# Fitting a nanobody to a bacterial plasmid stabilization protein

How do you grip a surface that is both oily and charged? That is the problem posed by our target, a bacterial plasmid stabilization protein. Its largely helical site mixes hydrophobic side chains with lysines and acids, so a binder has to cover the former while accommodating groups that would rather stay in water.

Here is the target: MKVKIDKSFEKDTKKVKDKKLLAKVADVIEQVQSSENNRGIKNLKKLKGSHNCYRIRVGEYRIGIIIEGEMVEFIRFLPRKNVYDQFP

And here is our starting nanobody: EVQLVESGGGVVQPGGSLRLSCAASGFIIMYSKVYWYRQAAGIERELIASIGLGDDTNYVDSVKGRFTISRDNSENTMYLQMNSLRAEDTGLYYCAKKPRSKGRPSVGPEDMDYWGQGTLVTVSS

Every structure and binding effect here is computed, and none has been tested at the bench. Numbering runs sequentially along each chain, with no antibody scheme.

At the start, the binder's CDR1 loop sets Ile28, Met30 and Tyr31 against the target, and CDR2 contributes Leu53 and Asp56. In CDR3, Lys97 and Arg100 form salt bridges with target Glu30, while framework Asn73 hydrogen-bonds to target Glu10. A script picks the edits, and each variant is built on the running best and compared with it.

## M30R and D56E

Binder Met30 lies against target Glu10 and Lys14, and binder Asp56 forms a salt bridge with target Lys19. Now, when it comes to M30R with D56E, predicted binding gets worse.

The arginine only grazes the target, and the glutamate touches Lys19 without the bridge. Either change, or their combination, could be responsible. We keep the starting design.

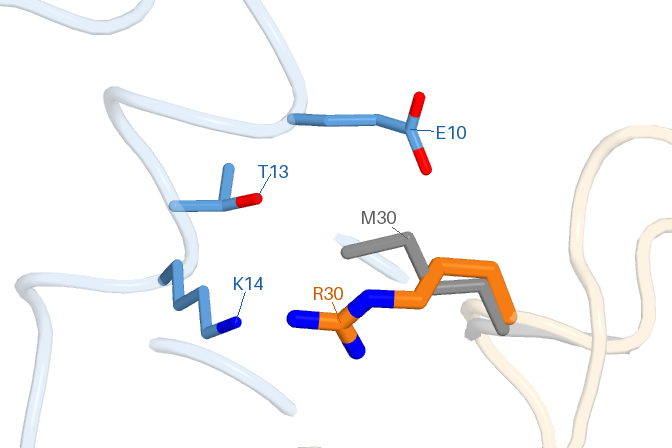
M30R is shown with the old side chain in gray, the new one in orange, and target Glu10, Thr13 and Lys14 in blue. The close-ups each come from a single predicted structure, whose polar contacts are dashed; a bond that most other predictions lack is treated as absent in the text.

## I28V and G54F

Binder Ile28 rests on target Ile5, and Gly54 in CDR2 just brushes target Leu22. For I28V with G54F, the direction of modelled binding is downward.

Valine still reaches Ile5. Phenylalanine covers target Lys17, Asp18, Lys19 and Leu22, but binder Asp56 stops packing against Lys19. The rigid ring may crowd its neighbor, or the smaller valine may fit less snugly. Neither edit stays.

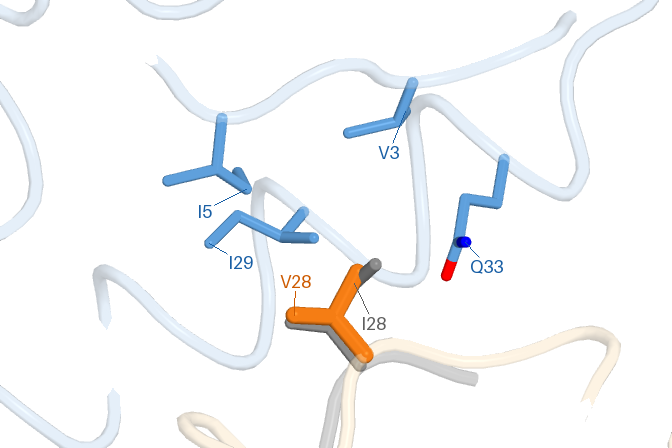
I28V is shown beside target Val3, Ile5, Ile29 and Gln33.

## G54M and S101L

G54M replaces that same glycine near target Leu22, and S101L replaces a CDR3 serine with no lasting contact. The predicted effect on the binder's hold: tighter.

Methionine lies along target Lys17, Lys19 and Leu22, and leucine along target Asp27, Glu30 and Gln31. The backbones of binder Gly26 and Arg100 also gain hydrogen bonds, to target Gln33 and Glu30 respectively. Remember that charged side chains have carbon stems, and covering those plausibly helps, though we cannot divide the credit. Both edits enter the running best.

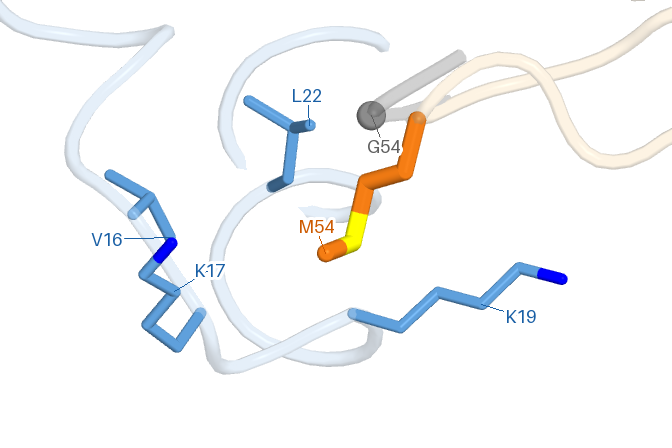
G54M is shown beside target Val16, Lys17, Lys19 and Leu22.

## F27Y and R100N

Binder Phe27 skims target Gln33. Binder Arg100 is much busier: it bridges to target Asp27, hydrogen-bonds to the backbone of Ala23, leans on Ala26 and Glu30, and bonds to Glu30 through its own backbone. Under F27Y and R100N, computed affinity goes down.

Tyrosine remains peripheral, while asparagine retains only the Glu30 contacts. Losing arginine's reach and charge is the likelier cause. We drop both edits.

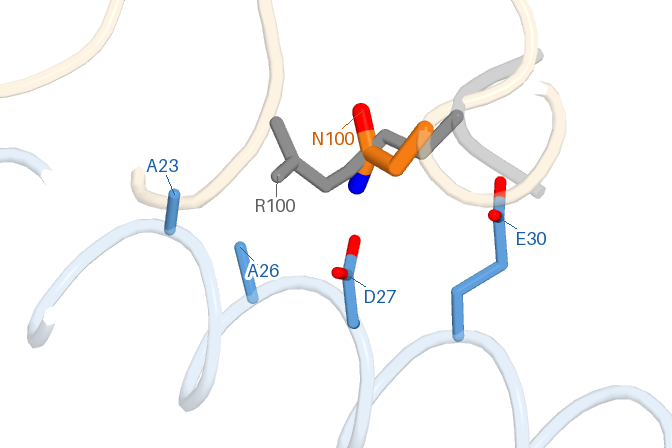
R100N is shown with target Ala23, Ala26, Asp27 and Glu30.

## P99N

Pro99, in the binder's CDR3, makes only glancing contact with target Glu30. With P99N applied, binding is predicted to be enhanced.

Asparagine touches Glu30 just as lightly, and binder Leu101 actually loses its packing against target Asp27, so the contacts don't explain the gain. Perhaps removing proline's backbone constraint lets the loop settle. We carry P99N forward.

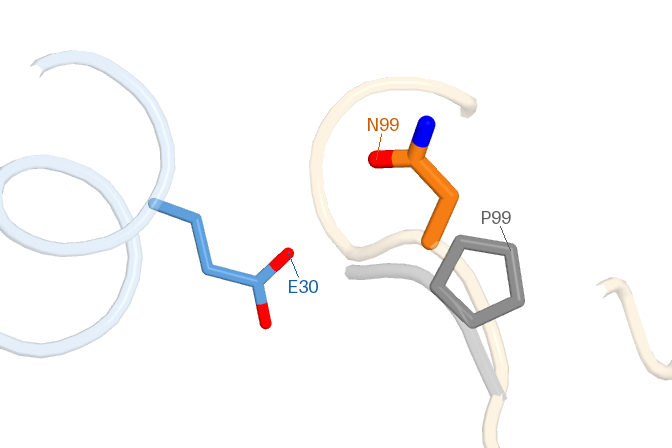
P99N is shown near target Glu30.

## F27H and L101H

Binder Phe27 sits at the fringe by target Gln33, while binder Leu101 covers target Glu30 and Gln31. The expected outcome of F27H with L101H is a large loss of binding.

His27 stays at the fringe and His101 finds no stable contact, although binder Arg100 adds packing against target Ala23. Losing the leucine's cover may be costly, but His27 could also disturb CDR1. The running best stands.

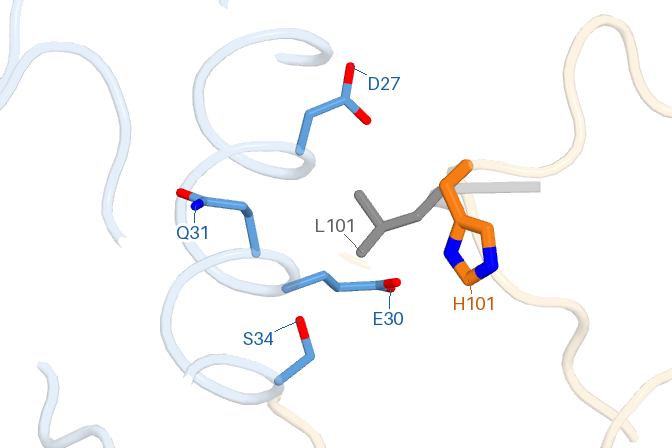
L101H is shown with target Asp27, Glu30, Gln31 and Ser34.

## Y31W and L101V

Binder Tyr31 nestles among target Ile5, Phe9, Thr13, Ala26 and Ile29, hydrogen-bonding to Thr13. Binder Leu101 lies over target Glu30 and Gln31. When it comes to Y31W with L101V, predicted binding gets far worse.

Tryptophan reaches target Leu22 and Val25 but gives up Ile5 and the hydrogen bond, and valine makes no lasting contact. Binder Met30 loses its packing too, and Gly26 its bond to target Gln33. The larger ring may displace CDR1, while valine seems too short. Neither is kept.

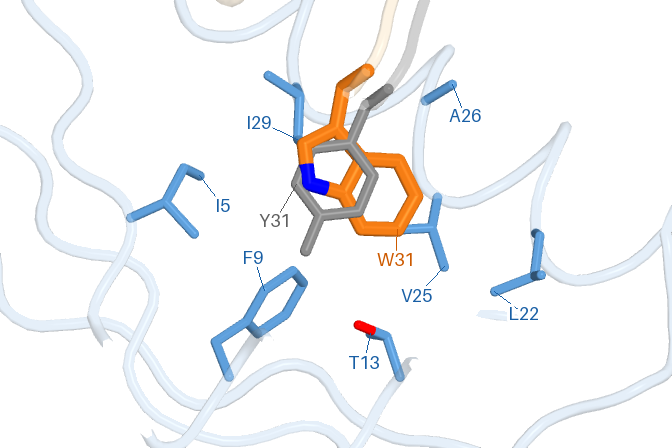
Y31W is shown among target Ile5, Phe9, Thr13, Leu22, Val25, Ala26 and Ile29.

## M30L and N99I

Binder Met30 contacts target Glu10 and Lys14, and binder Asn99 grazes target Glu30. For M30L with N99I, modelled binding shows no real movement in either direction.

Leucine keeps only Glu10, and isoleucine remains marginal. Meanwhile, binder Leu101 regains target Asp27 and adds a backbone hydrogen bond to Glu30, so gains and losses may cancel. The running best is unchanged.

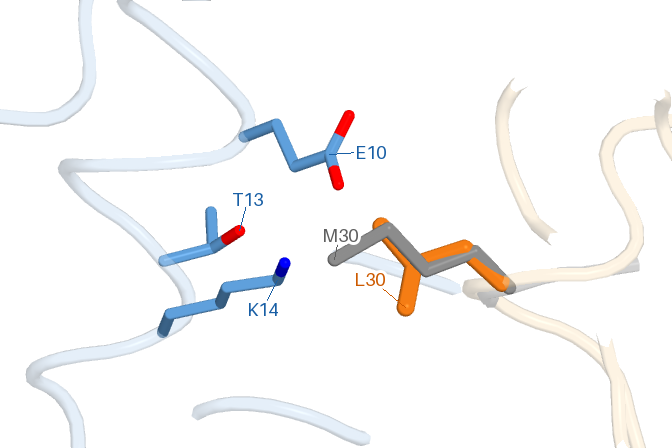
M30L is shown beside target Glu10, Thr13 and Lys14.

## Y31I and L53K

Y31I replaces the binder tyrosine lodged by target Phe9 and Thr13, and L53K replaces the leucine covering target Leu22, Ala23 and Ala26. The predicted effect on the binder's hold: far looser.

The binder can no longer be placed reliably, so we have no new contacts to read. Removing an aromatic anchor while putting charge on a hydrophobic patch probably undermines the interface. We discard both edits.

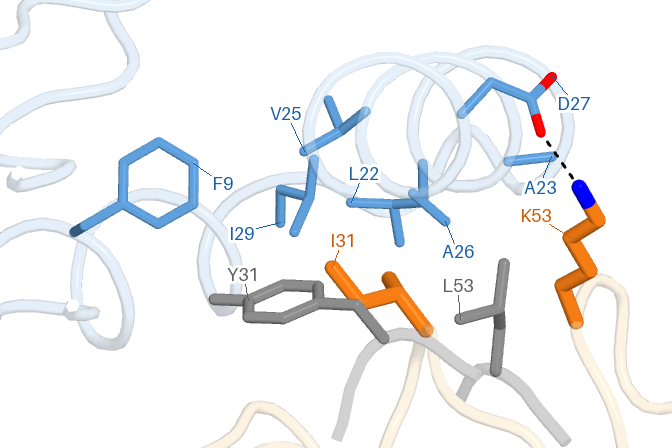
Y31I and L53K are shown with target Phe9, Leu22, Ala23, Val25, Ala26, Asp27 and Ile29.

## G103K and G108R

Neither Gly103 nor Gly108, both in the binder's CDR3, has a consistent partner on the target. Under G103K and G108R, computed affinity goes up.

Lys103 forms a salt bridge with target Asp27, while Arg108 stays unengaged. The bridge is the natural explanation, although extra positive charge or a less floppy loop could contribute. Both edits join the running best.

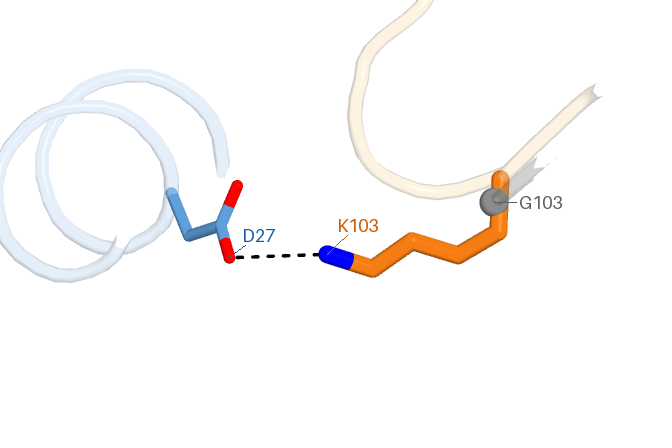
G103K is shown with target Asp27.

## G26P and F27L

Binder Gly26 and Phe27 now both lie in faint contact with target Gln33. With G26P and F27L applied, binding is predicted to be roughly maintained.

Proline's backbone hydrogen-bonds to Gln33, and leucine merely brushes it. This edge apparently tolerates the pair without rewarding it, and we carry neither forward.

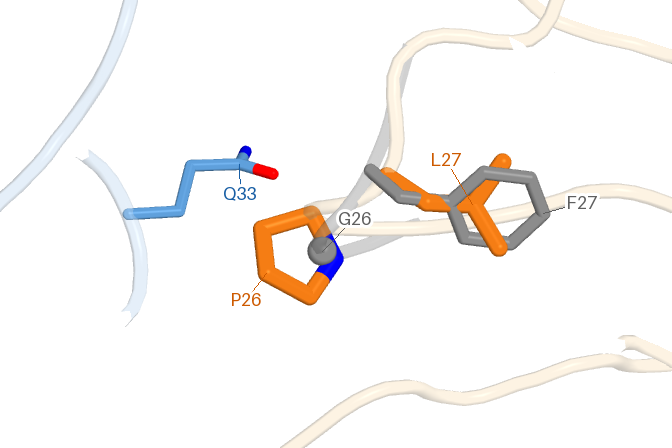
G26P and F27L are shown near target Gln33.

## M54L and R100Y

Binder Met54 covers target Lys17, Lys19 and Leu22, while binder Arg100 spans target Ala23, Ala26, Asp27 and Glu30. The expected outcome of M54L with R100Y is a large loss of binding.

Leucine preserves methionine's partners. Tyrosine keeps Glu30 and adds target Gln31 but abandons the rest, salt bridge included, and binder Leu101 slips off Glu30. That points toward R100Y, without isolating it. Neither edit stays.

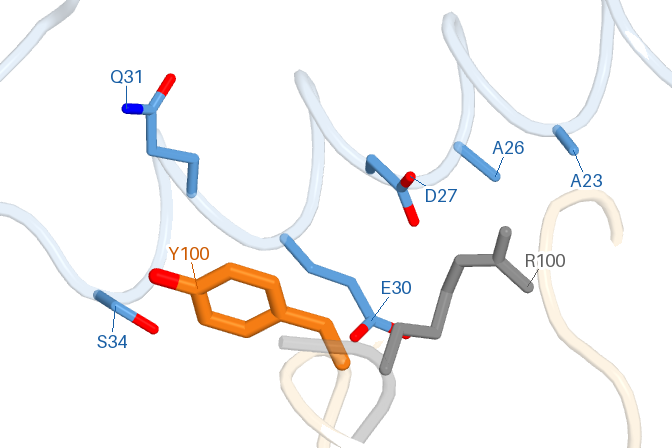
R100Y is shown with target Ala23, Ala26, Asp27, Glu30, Gln31 and Ser34.

## K98Y and K103Y

Binder Lys98 scarcely reaches target Glu30, and binder Lys103 pairs with target Asp27. For K98Y with K103Y, the direction of modelled binding is downward.

Tyr98 is equally marginal, and Tyr103 has no lasting partner. The likely cost is the salt bridge, along with positive charge near an acidic patch. We keep both lysines.

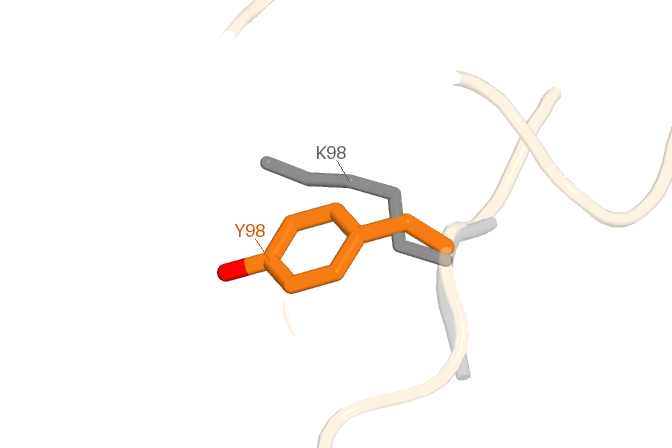
K98Y is shown with no target residue close enough to be drawn.

## L53Y and R100N

Binder Leu53 rests on target Leu22, Ala23 and Ala26, and binder Arg100 engages those alanines plus target Asp27 and Glu30. When it comes to L53Y with R100N, predicted binding gets much worse.

Tyrosine keeps leucine's partners, and binder Tyr31 gains target Val25, but asparagine again holds only Glu30. The drop exceeds that of the earlier R100N variant, so tyrosine's bulk may add a penalty, though the background has changed too. The running best stands.

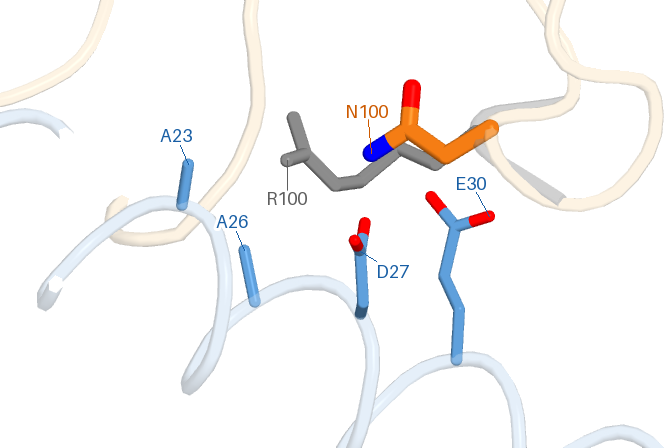
R100N is shown beside target Ala23, Ala26, Asp27 and Glu30.

## F27H and R100K

F27H alters the binder ring skimming target Gln33, and R100K replaces the arginine stretching from target Ala23 to Glu30. The predicted effect on the binder's hold: much looser.

Lysine still bridges to target Asp27 and lies against Ala26 and Glu30, but the hydrogen bonds to Ala23 and Glu30 vanish. So charge alone may not substitute for arginine's branched, hydrogen-bonding tip. Be careful, though: His27 hardly touches the target, yet it has now appeared in two steep declines. Both edits are dropped.

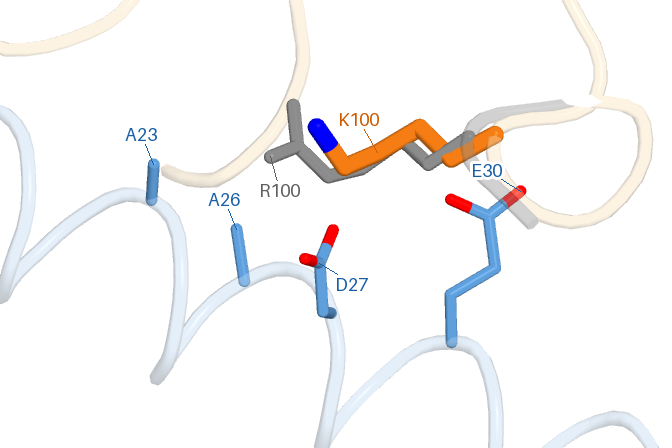
R100K is shown with target Ala23, Ala26, Asp27 and Glu30.

## I29L and D56V

The binder's own Ile29 has no regular target contact, and its Asp56 bridges to target Lys19. Under I29L and D56V, computed affinity holds about steady.

Leucine stays out of the interface, and valine only grazes Lys19. This bridge therefore seems worth little, perhaps because water competes for both charges, and its loss is a doubtful explanation for our first variant. We adopt neither edit.

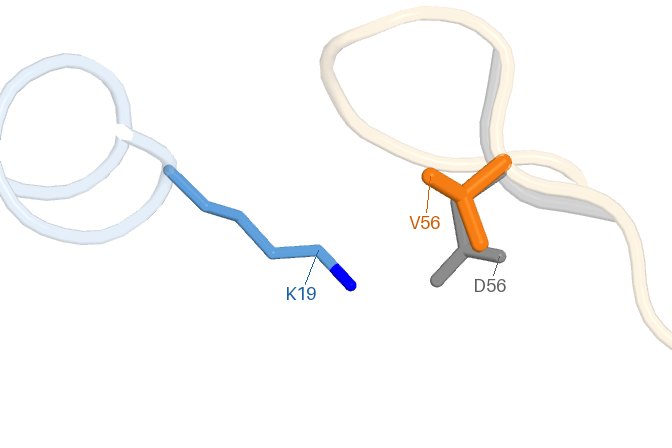
D56V is shown near target Lys19.

## M30R

Binder Met30 still lies against target Glu10 and Lys14. With M30R applied alone, binding is predicted to be essentially maintained.

Arginine just brushes target Glu10, Thr13 and Lys14, so methionine's packing looks dispensable here. Our first variant's decline may thus reflect D56E, the pairing, or the earlier background. Methionine stays.

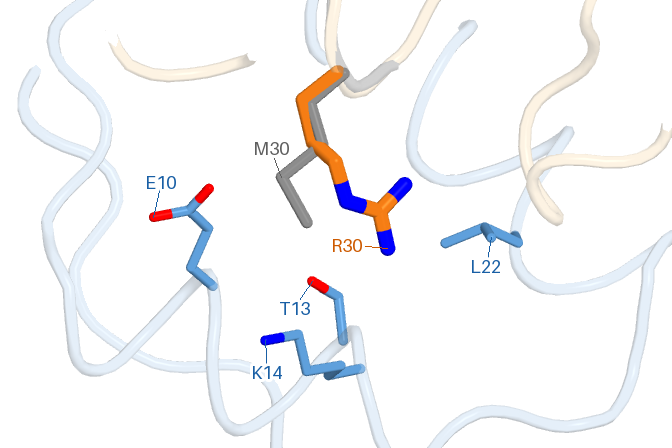
M30R is shown with target Glu10, Thr13, Lys14 and Leu22.

## G26N and R100H

Binder Gly26 lightly touches target Gln33, while binder Arg100 holds target Ala23, Ala26, Asp27 and Glu30. The expected outcome of G26N with R100H is a loss of binding.

Asparagine remains peripheral. Histidine packs against Glu30 and hydrogen-bonds to it, but misses arginine's other partners, probably because it is shorter and mostly uncharged. Neither edit is kept.

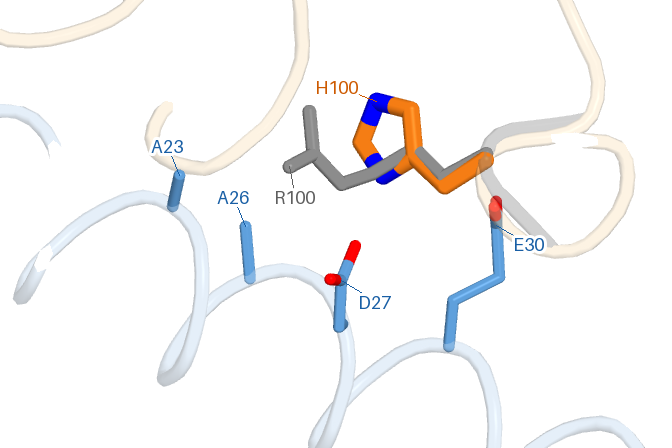
R100H is shown beside target Ala23, Ala26, Asp27 and Glu30.

## G54M, P99N, S101L, G103K and G108R together

Our overall best carries these five edits. It is predicted to bind far better than the start, with a confidently modelled interface.

Here is its sequence: EVQLVESGGGVVQPGGSLRLSCAASGFIIMYSKVYWYRQAAGIERELIASIGLMDDTNYVDSVKGRFTISRDNSENTMYLQMNSLRAEDTGLYYCAKKNRLKKRPSVRPEDMDYWGQGTLVTVSS

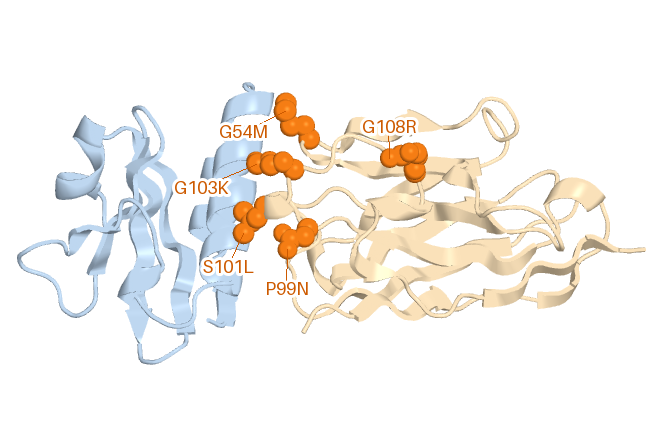
The whole final complex is shown with the target in pale blue, the binder in pale orange, and side chains that differ from the start as orange spheres.

So what does this target want? Bearing in mind that most edits come in pairs, the predictions favor a snug hydrophobic center: binder Tyr31 bonded to target Thr13, flanked by Ile28 and Leu53. Around it, they favor flexible nonpolar side chains, with binder Met54 along target Lys17 and Lys19, and binder Leu101 over target Glu30 and Gln31.

Facing target Asp27 and Glu30, they favor positive charge from binder Lys97, Lys103 and especially Arg100, with asparagine preferred to proline at binder position 99. Binder positions 30 and 56 look more forgiving.

The predictions argue against resizing the binder's Tyr31, putting charge or bulk at 53, or placing valine or histidine at 101, and they leave histidine at 27 suspect. Most consistently, they favor keeping Arg100, since every variant that replaces it is predicted to bind less well.